# Editing a nanobody against a nuclease-like domain

A helical glutamate stood out in this binding site, on the TNase-like domain of Staphylococcal nuclease domain-containing protein 1 from Schizosaccharomyces pombe. All structures and binding effects here were computed, and experiments might show something different.

Target sequence: RKLSVIIENVISGSRFRCFCPKENCYFMFACAGIRTPRTARNDQEKGEPFAEESLSLAKSLLQHDAQVEILSVDNNGCFLGDIYVNHDTNFALKLLSQGLAWCQGYASQSNVQYSQYHDTEAAAKEQKVGMWHD

Starting nanobody: EVQLLESGGGEVQPGGSLRLSCAASGFTFSSYFMSWYRQAPGKQREWVSTITSRGSTFYAESVKGRFTISRDNAKNTLYLQMSSLRAEDTAVYYCAKLGDLDEDDEDNGITYLYWGQGTLVTVKP

The two are predicted to dock like this:
Amino acid sequence: RKLSVIIENVISGSRFRCFCPKENCYFMFACAGIRTPRTARNDQEKGEPFAEESLSLAKSLLQHDAQVEILSVDNNGCFLGDIYVNHDTNFALKLLSQGLAWCQGYASQSNVQYSQYHDTEAAAKEQKVGMWHD
Amino acid sequence: EVQLLESGGGEVQPGGSLRLSCAASGFTFSSYFMSWYRQAPGKQREWVSTITSRGSTFYAESVKGRFTISRDNAKNTLYLQMSSLRAEDTAVYYCAKLGDLDEDDEDNGITYLYWGQGTLVTVKP
Repeated sequence: RKLSVIIENVISGSRFRCFCPKENCYFMFACAGIRTPRTARNDQEKGEPFAEESLSLAKSLLQHDAQVEILSVDNNGCFLGDIYVNHDTNFALKLLSQGLAWCQGYASQSNVQYSQYHDTEAAAKEQKVGMWHD
Repeated sequence: EVQLLESGGGEVQPGGSLRLSCAASGFTFSSYFMSWYRQAPGKQREWVSTITSRGSTFYAESVKGRFTISRDNAKNTLYLQMSSLRAEDTAVYYCAKLGDLDEDDEDNGITYLYWGQGTLVTVKP
């Protein structure tokens, strides 16, 4: 149900390359129900506003243990679900609370956790934090 | 060359059971995660189940408790035991191998899937 992983690479604020010691393997993982701003891929491309802030927060997870709960796998083989750090902190909620992510698609599923995602985003907008500062 | 050959599909009554098989060749089967996906007519392909190289299993919510994924590494074969079948399970079922991740750090967001040709499961209304 949950896998213990080490965060080996951070691709964006919400996408990671994970190492699972129990399986001795790597896989790509993305937070379900949210999106973060895209980072620039080279010096000739400008990333979306707040991409570096989201990425910086996610980079604080590098080389640390986390737990992931797999909800699905997309058609490209990327695992989708929830990632928990520092005991039981849901990282998607942390991003949402700081205005560094927004709800998308799957956050409308009928469970209490995804309702909490929408509430957290709304609070961040009301308080004008992060990307919501205007 | 990666080759995946699904079999075991057919027609079944609601509540019935089927066992799908996928014969794999062209790669070291025991080292890779294996998955089942399905595609109903007119719909997008959707994930059904994954089994890791060491046997941990994951299931889509719609099939939990009814489907069981398994593998036989000695026979290079992936299985999907389906029970309590419903009309909404009607689809072409595909065996899939997750590809290698790019080992370079700069752009390792790419995962490739390799697909079989599929086997049709029809659950009568």

That glutamate, target Glu23, hydrogen-bonded to Thr52, Arg54 and Ser56 in the binder's CDR2 loop. CDR1 lay against target Cys25 and Phe79, the framework met target Ser72 to Asn75, and CDR3 stretched from target Arg17 to Gly77.

Numbering is sequential along each chain and follows no antibody scheme. Each candidate was made from the parent sequence, the best design up to that point. Edited residues always belong to the binder, and the residues they touch belong to the target.

1. The first candidate changed phenylalanine 33 to isoleucine in CDR1, arginine 54 to lysine in CDR2 and glycine 109 to proline in CDR3. Phe33 had covered Cys25 and Phe79, Arg54 had hydrogen-bonded to Lys22 and Glu23, and Gly109 had grazed Arg15 and Met28. Predicted affinity was higher, and this became the parent sequence. Ile33 kept both contacts, Lys54 lost the hydrogen bonds, and Pro109 reached Ile11. Proline may have stiffened the loop, though its contribution was not isolated.

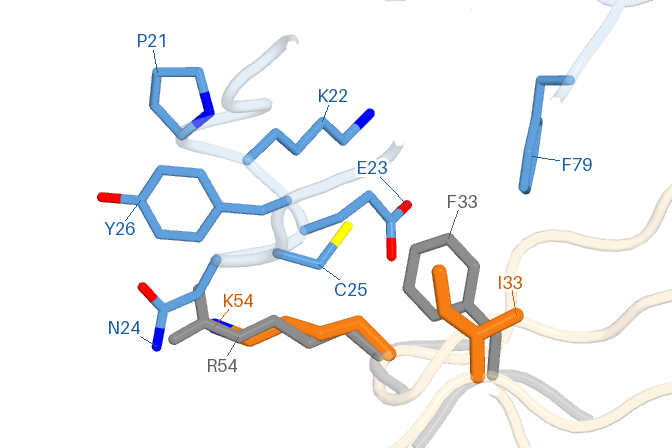
Phenylalanine 33 to isoleucine and arginine 54 to lysine near target Glu23, Cys25 and Phe79, with old side chains gray, new ones orange and target residues blue. In every panel, a dashed line is a polar contact in that particular model; the text follows the consensus of the predictions, so the two can differ.

2. Next came lysine 54 to arginine, serine 56 to lysine and, in CDR3, leucine 101 to tryptophan. Lys54 had rested on Glu23, Ser56 had hydrogen-bonded to it, and Leu101 had touched Arg17. Predicted affinity held steady, so the parent sequence stayed. In a shifted pose, Arg54 bonded to the Lys22 backbone and Trp101 added Met28, while Lys56 traded its hydrogen bond for contact with Leu3 and Glu23. Gains and losses may have cancelled.

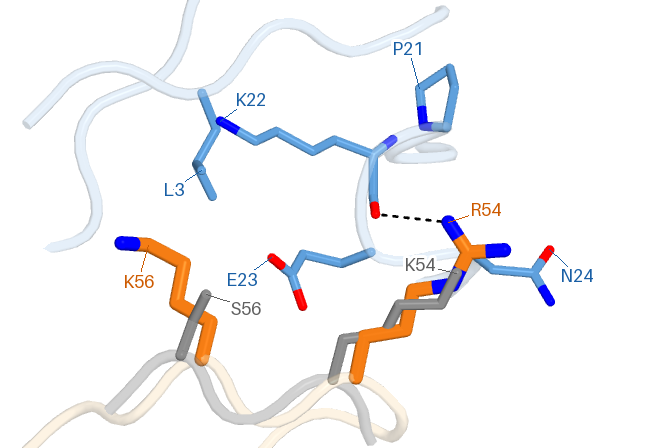
Lysine 54 to arginine and serine 56 to lysine, near target Leu3, Lys22 and Glu23.

3. This candidate combined glycine 55 to lysine with two CDR3 edits, leucine 98 to asparagine and threonine 111 to histidine. Leu98 had leaned on Gly77, while the others had only brushed the target. The set was predicted to diminish binding and was dropped. Asn98 scarcely reached Gly77, His111 had no stable partner, and Lys55 remained peripheral. Losing nonpolar bulk at 98 was one plausible cost.

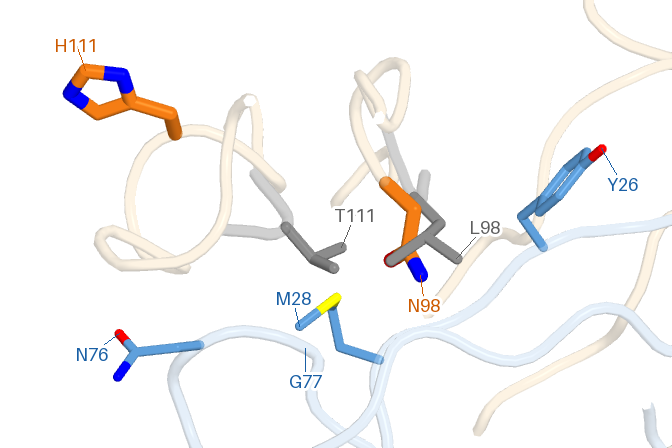
Leucine 98 to asparagine and threonine 111 to histidine, near target Met28 and Gly77.

4. The edits were serine 56 to asparagine, threonine 57 to aspartate and proline 109 to phenylalanine. Ser56 had bonded to Glu23, the Thr57 backbone to Arg1, and Pro109 had touched Ile11. Predicted affinity was lower. Yet Asn56 bonded to Arg1 and Glu23, Asp57 formed a salt bridge with Arg1, and Phe109 spread over Asn9, Ile11, Arg17 and Met28. These richer contacts did not explain the loss.

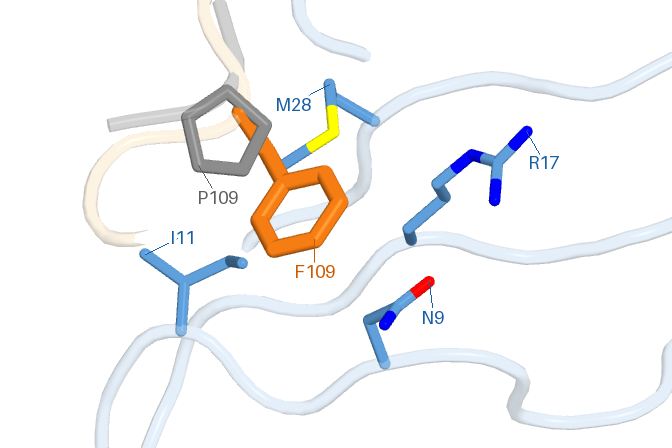
Proline 109 to phenylalanine, among target Asn9, Ile11, Arg17 and Met28.

5. Two reversions, isoleucine 33 to phenylalanine and lysine 54 to arginine, accompanied serine 53 to leucine. Ile33 had contacted Cys25 and Phe79, and the other two had sat by Glu23. Together they were predicted to diminish binding. Phe33 added Glu23 and Phe27, and Leu53 met Cys25, but the pose moved and binder Ser56 lost its Glu23 bond. The extra bulk may have displaced CDR2.

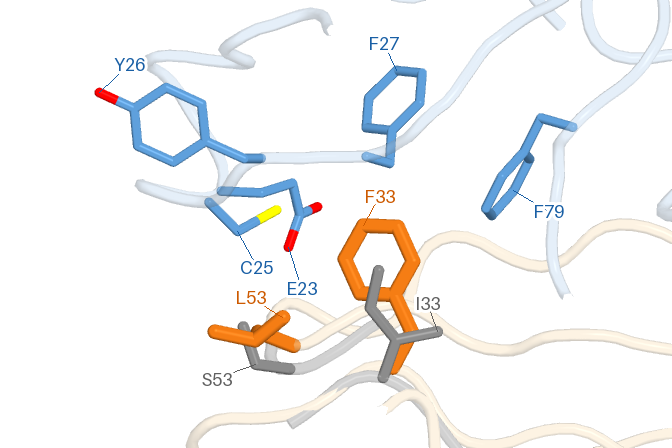
Isoleucine 33 to phenylalanine and serine 53 to leucine, near target Glu23, Cys25 and Phe27.

6. Threonine 57 to glutamine came with threonine 111 to leucine and tyrosine 112 to histidine. Thr57 had bonded to Arg1, while the CDR3 pair had skimmed the surface around Asn76. With predicted affinity about the same, the parent sequence was kept. Leu111 settled against Met28 and Gly77, perhaps offsetting the lost Arg1 bond and binder Leu98's lost contact with Gly77. His112 found no steady partner.

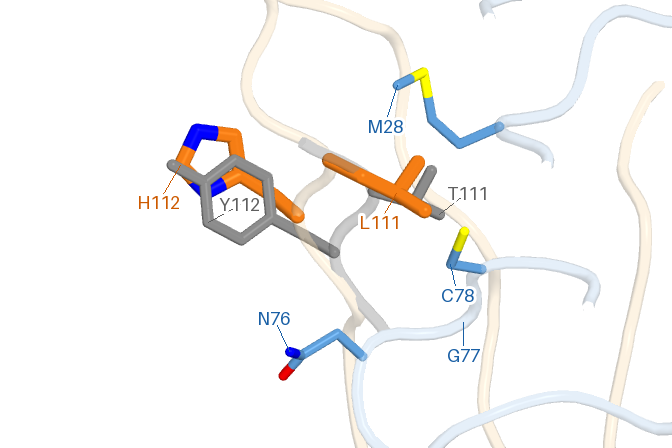
Threonine 111 to leucine and tyrosine 112 to histidine, near target Met28, Asn76 and Gly77.

7. This candidate changed serine 56 to valine, leucine 98 to proline and leucine 113 to histidine. Ser56 had bonded to Glu23, and both leucines had pressed on Gly77, with Leu113 also covering Asn76. Predicted affinity was far lower. The complex could not be modelled reliably, so the new contacts were unknown. Proline may have distorted CDR3 just as both leucines were removed.

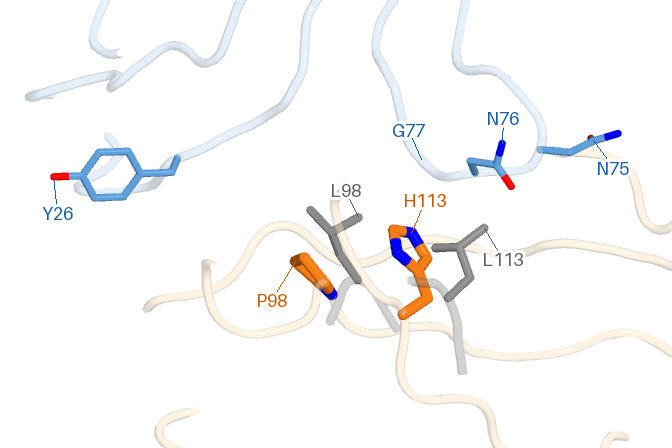
Leucine 113 to histidine and leucine 98 to proline, with target Asn76 and Gly77.

8. The next edits were threonine 57 to glutamine, proline 109 to isoleucine and leucine 113 to glutamine. The old residues had met Arg1, Ile11 and the Asn76–Gly77 loop, respectively. Predicted binding was essentially unchanged, and none was adopted. Gln57 kept the backbone bond, Ile109 moved to Met28, and Gln113 preserved the loop contacts while bonding to the Asn75 backbone. Glutamine was apparently long enough to stand in for leucine.

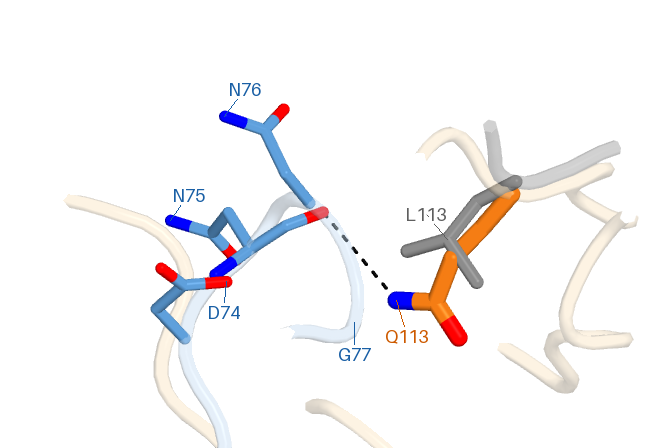
Leucine 113 to glutamine, beside target Asn75, Asn76 and Gly77.

9. A single edit, threonine 52 to histidine, replaced a residue that both nestled against Glu23 and hydrogen-bonded to it. It was predicted to diminish binding sharply. His52 touched Glu23, Cys25 and Phe27 without that bond, the pose shifted, and binder Leu98 left Gly77. A small hydroxyl-bearing side chain probably suited the carboxylate in a space too tight for a ring.

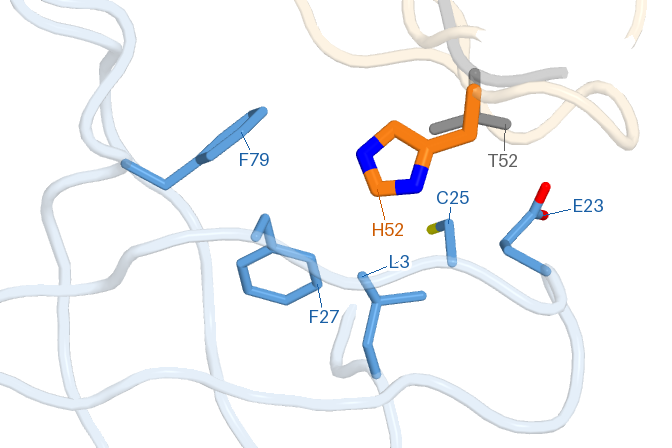
Threonine 52 to histidine, near target Glu23, Cys25 and Phe27.

10. Glycine 55 to tyrosine and threonine 57 to tyrosine joined proline 109 to valine. Gly55 had grazed Glu23, Thr57 had bonded to Arg1, and Pro109 had rested on Ile11. Predicted affinity hardly moved, leaving the parent sequence in place. None of the new residues made firm contact. Gains elsewhere, including binder Phe58 against Phe79, may have compensated.

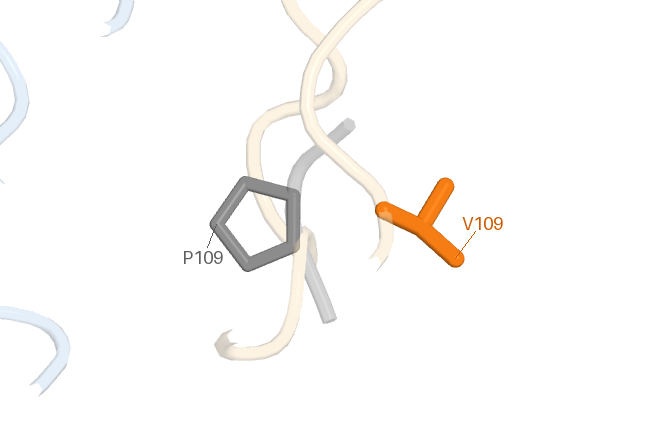
Proline 109 to valine, with the old binder overlaid on the new pose and no target residue near enough to draw.

11. This candidate carried lysine 54 to arginine, serine 56 to isoleucine and leucine 98 to tryptophan. The first two positions had engaged Glu23, and Leu98 had touched Gly77. Predicted affinity was similar, so the parent sequence remained. Trp98 spanned Val73, Gly77 and Phe79, and Arg54 bonded to Lys22 and Glu23. Possibly balancing this, Ile56 could not keep serine's hydrogen bond and binder Ile33 lost Phe79.

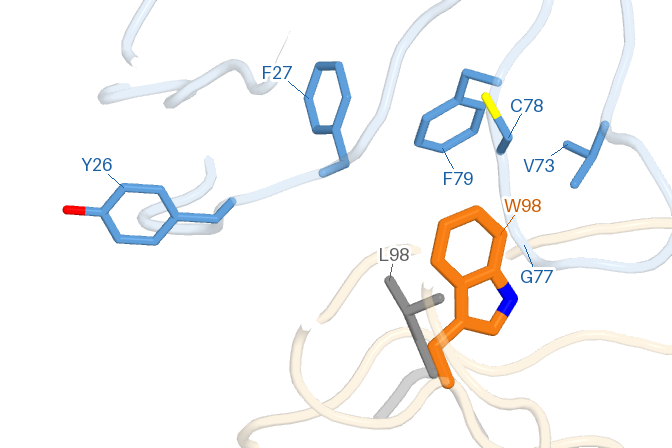
Leucine 98 to tryptophan, near target Val73, Gly77 and Phe79.

12. Threonine 111 to valine swapped a hydroxyl for a methyl group in a residue that had lightly brushed Met28, Asn76 and Gly77. This lone edit was predicted to diminish binding. Val111 still only grazed Met28 and Asn76, so the contacts offered no clear explanation. The hydroxyl might have supported the loop's shape or its solvation.

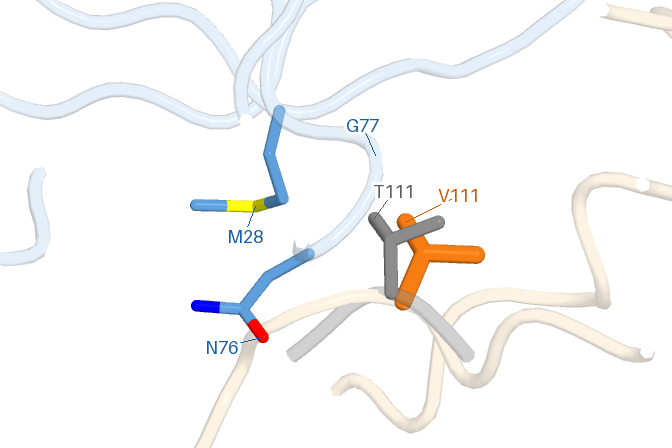
Threonine 111 to valine, near target Met28, Asn76 and Gly77.

13. Serine 56 to asparagine was now tried alone, lengthening a hydrogen-bonding partner of Glu23. Predicted affinity came out lower. Asn56 bonded to both Arg1 and Glu23, and binder Ser53 and Lys54 gained bonds to Glu23 as the pose shifted. As in candidate 4, extra hydrogen bonds were a poor guide. The shift may have carried a cost that the contacts did not reveal.

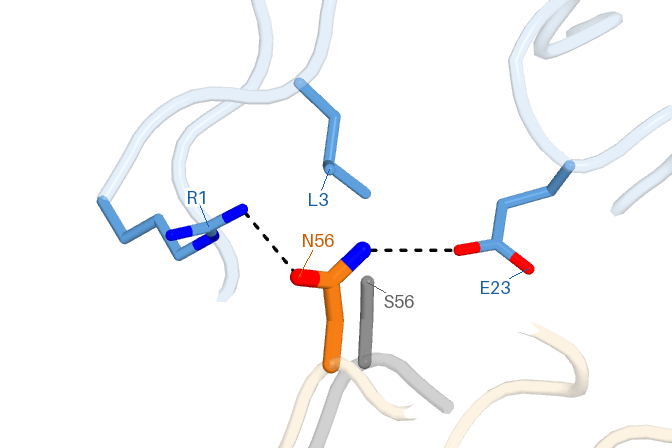
Serine 56 to asparagine, with target Arg1, Leu3 and Glu23.

14. The edits here were serine 56 to histidine, threonine 57 to glutamate and leucine 113 to threonine. The old residues had engaged Glu23, Arg1 and the Asn76–Gly77 loop, respectively. The candidate had much lower predicted affinity. His56 kept a Glu23 bond, but Glu57 hardly reached Arg1 and Thr113 only skimmed the loop. Shortening residue 113 was a plausible contributor, though it was not tested alone.

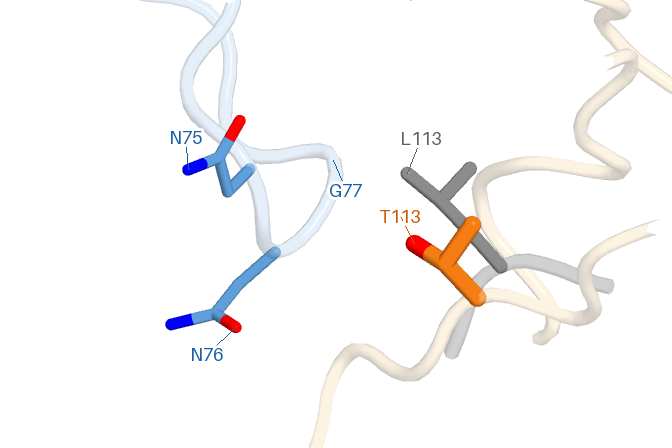
Leucine 113 to threonine, beside target Asn75, Asn76 and Gly77.

15. Isoleucine 33 to methionine was combined with serine 53 to lysine and lysine 54 to arginine. Ile33 had covered Cys25 and Phe79, Ser53 had grazed Glu23, and Lys54 had leaned on it. No clear change in binding was predicted, and the parent sequence stood. In a shifted pose, Lys53 and Arg54 bonded to the backbones of Asn24 and Lys22, respectively, perhaps making up for Met33's missing Cys25 contact.

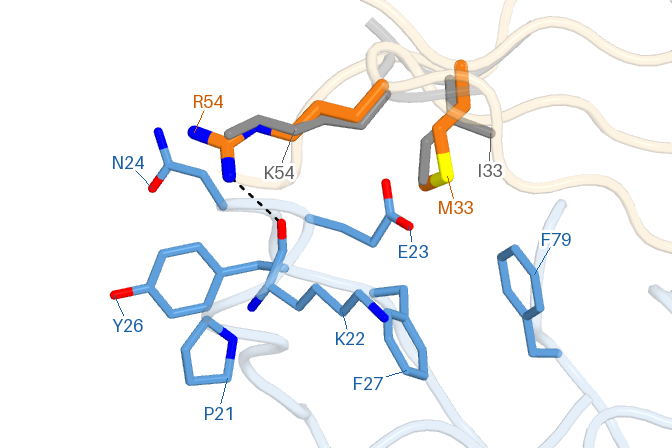
Lysine 54 to arginine and isoleucine 33 to methionine, near target Lys22, Glu23 and Phe79.

16. This candidate changed serine 53 to lysine, serine 56 to isoleucine and leucine 98 to tryptophan. Ser53 had brushed Glu23, Ser56 had bonded to it, and Leu98 had touched Gly77. The combination was predicted to boost binding and became the parent sequence. Lys53 hydrogen-bonded to Glu23 and Asn24, Ile56 met Leu3, and Trp98 covered Val73, Gly77 and Phe79. Each edit had appeared without net gain in candidate 11 or 15, suggesting that the benefit depended on the accompanying edits.

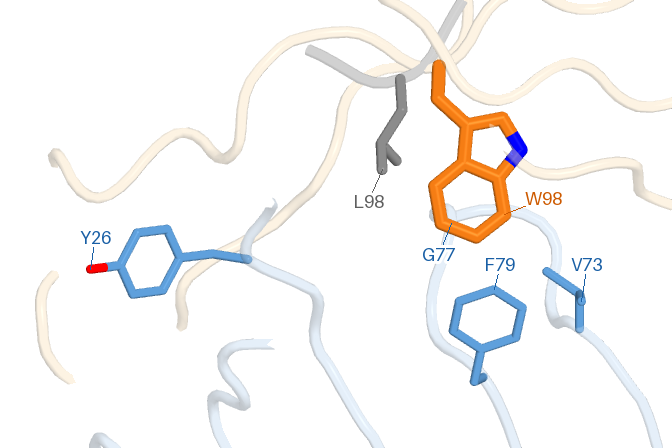
Leucine 98 to tryptophan, with target Tyr26, Val73, Gly77 and Phe79.

17. Glutamate 103 to alanine trimmed a CDR3 residue that had made only glancing contact with Arg17. Predicted affinity was slightly higher, and the edit entered the parent sequence. Ala103 touched Arg17 just as lightly, so the contacts did not account for the small gain.

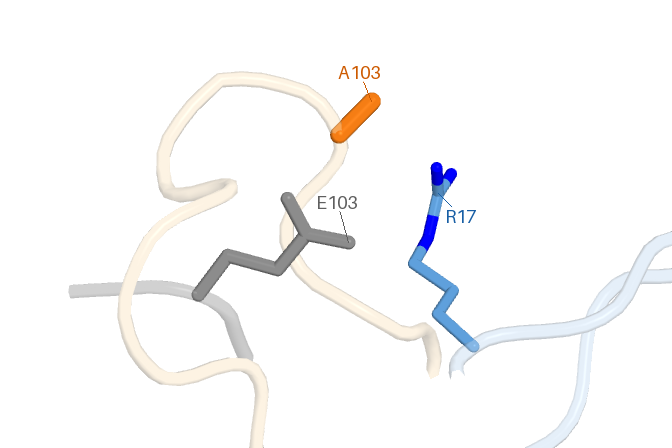
Glutamate 103 to alanine near target Arg17, with the old binder overlaid on the new pose.

18. Lysine 53 to threonine came with tryptophan 98 to tyrosine and asparagine 108 to glutamate. Lys53 had engaged Glu23, Asn24 and Cys25, Trp98 had spanned Val73, Gly77 and Phe79, and Asn108 had lacked a stable partner. Predicted affinity stayed level, and the edits were not kept. Thr53 bonded to Glu23, Tyr98 retained Phe79 and bonded to the Gly77 backbone, and Glu108 formed salt bridges with Arg38 and Arg41. These contacts may merely have replaced those lost, including Asn24 and Val73.

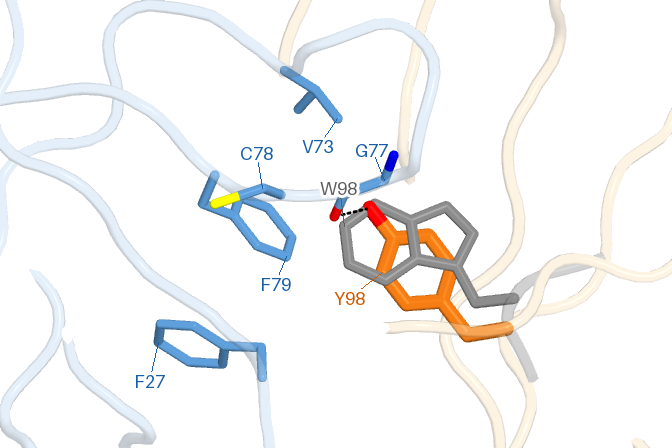
Tryptophan 98 to tyrosine, near target Val73, Gly77 and Phe79.

Candidate 17 was the best overall, with a confidently modelled interface and far higher predicted affinity than the start. Through candidates 1, 16 and 17, it had acquired Ile33, Lys53, Lys54, Ile56, Trp98, Ala103 and Pro109.

Final nanobody: EVQLLESGGGEVQPGGSLRLSCAASGFTFSSYIMSWYRQAPGKQREWVSTITKKGITFYAESVKGRFTISRDNAKNTLYLQMSSLRAEDTAVYYCAKWGDLDADDEDNPITYLYWGQGTLVTVKP

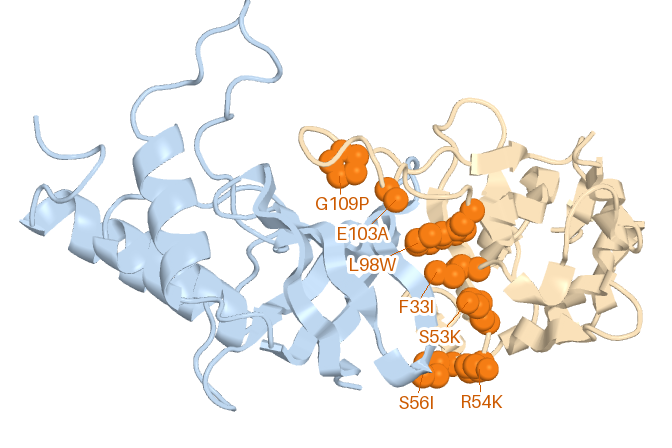
The whole final complex, with the target pale blue, the binder pale orange and side chains that differ from the start as orange spheres.

The predictions favored a binder that surrounded target Glu23 with hydrogen bonds, from a small hydroxyl side chain at 52 and the backbone at 53 and 54. They also favored nonpolar cover for target Val73, Gly77 and Phe79, shared among binder Ile33, Phe58 and an aromatic residue at 98. Binder position 113 appeared to need the reach of leucine or glutamine. Binder Leu101 and the more replaceable Pro109 covered target Arg17 and Met28, while framework Tyr37, Arg45 and Trp47, never edited, held target Ser72 to Asn75.

Single edits argued against histidine at binder position 52, asparagine at 56 and valine at 111. Less certainly, combined edits disfavored asparagine or proline at 98 and threonine or histidine at 113. Added contacts did not reliably raise predicted affinity, and no candidate that shifted the pose improved on its parent sequence.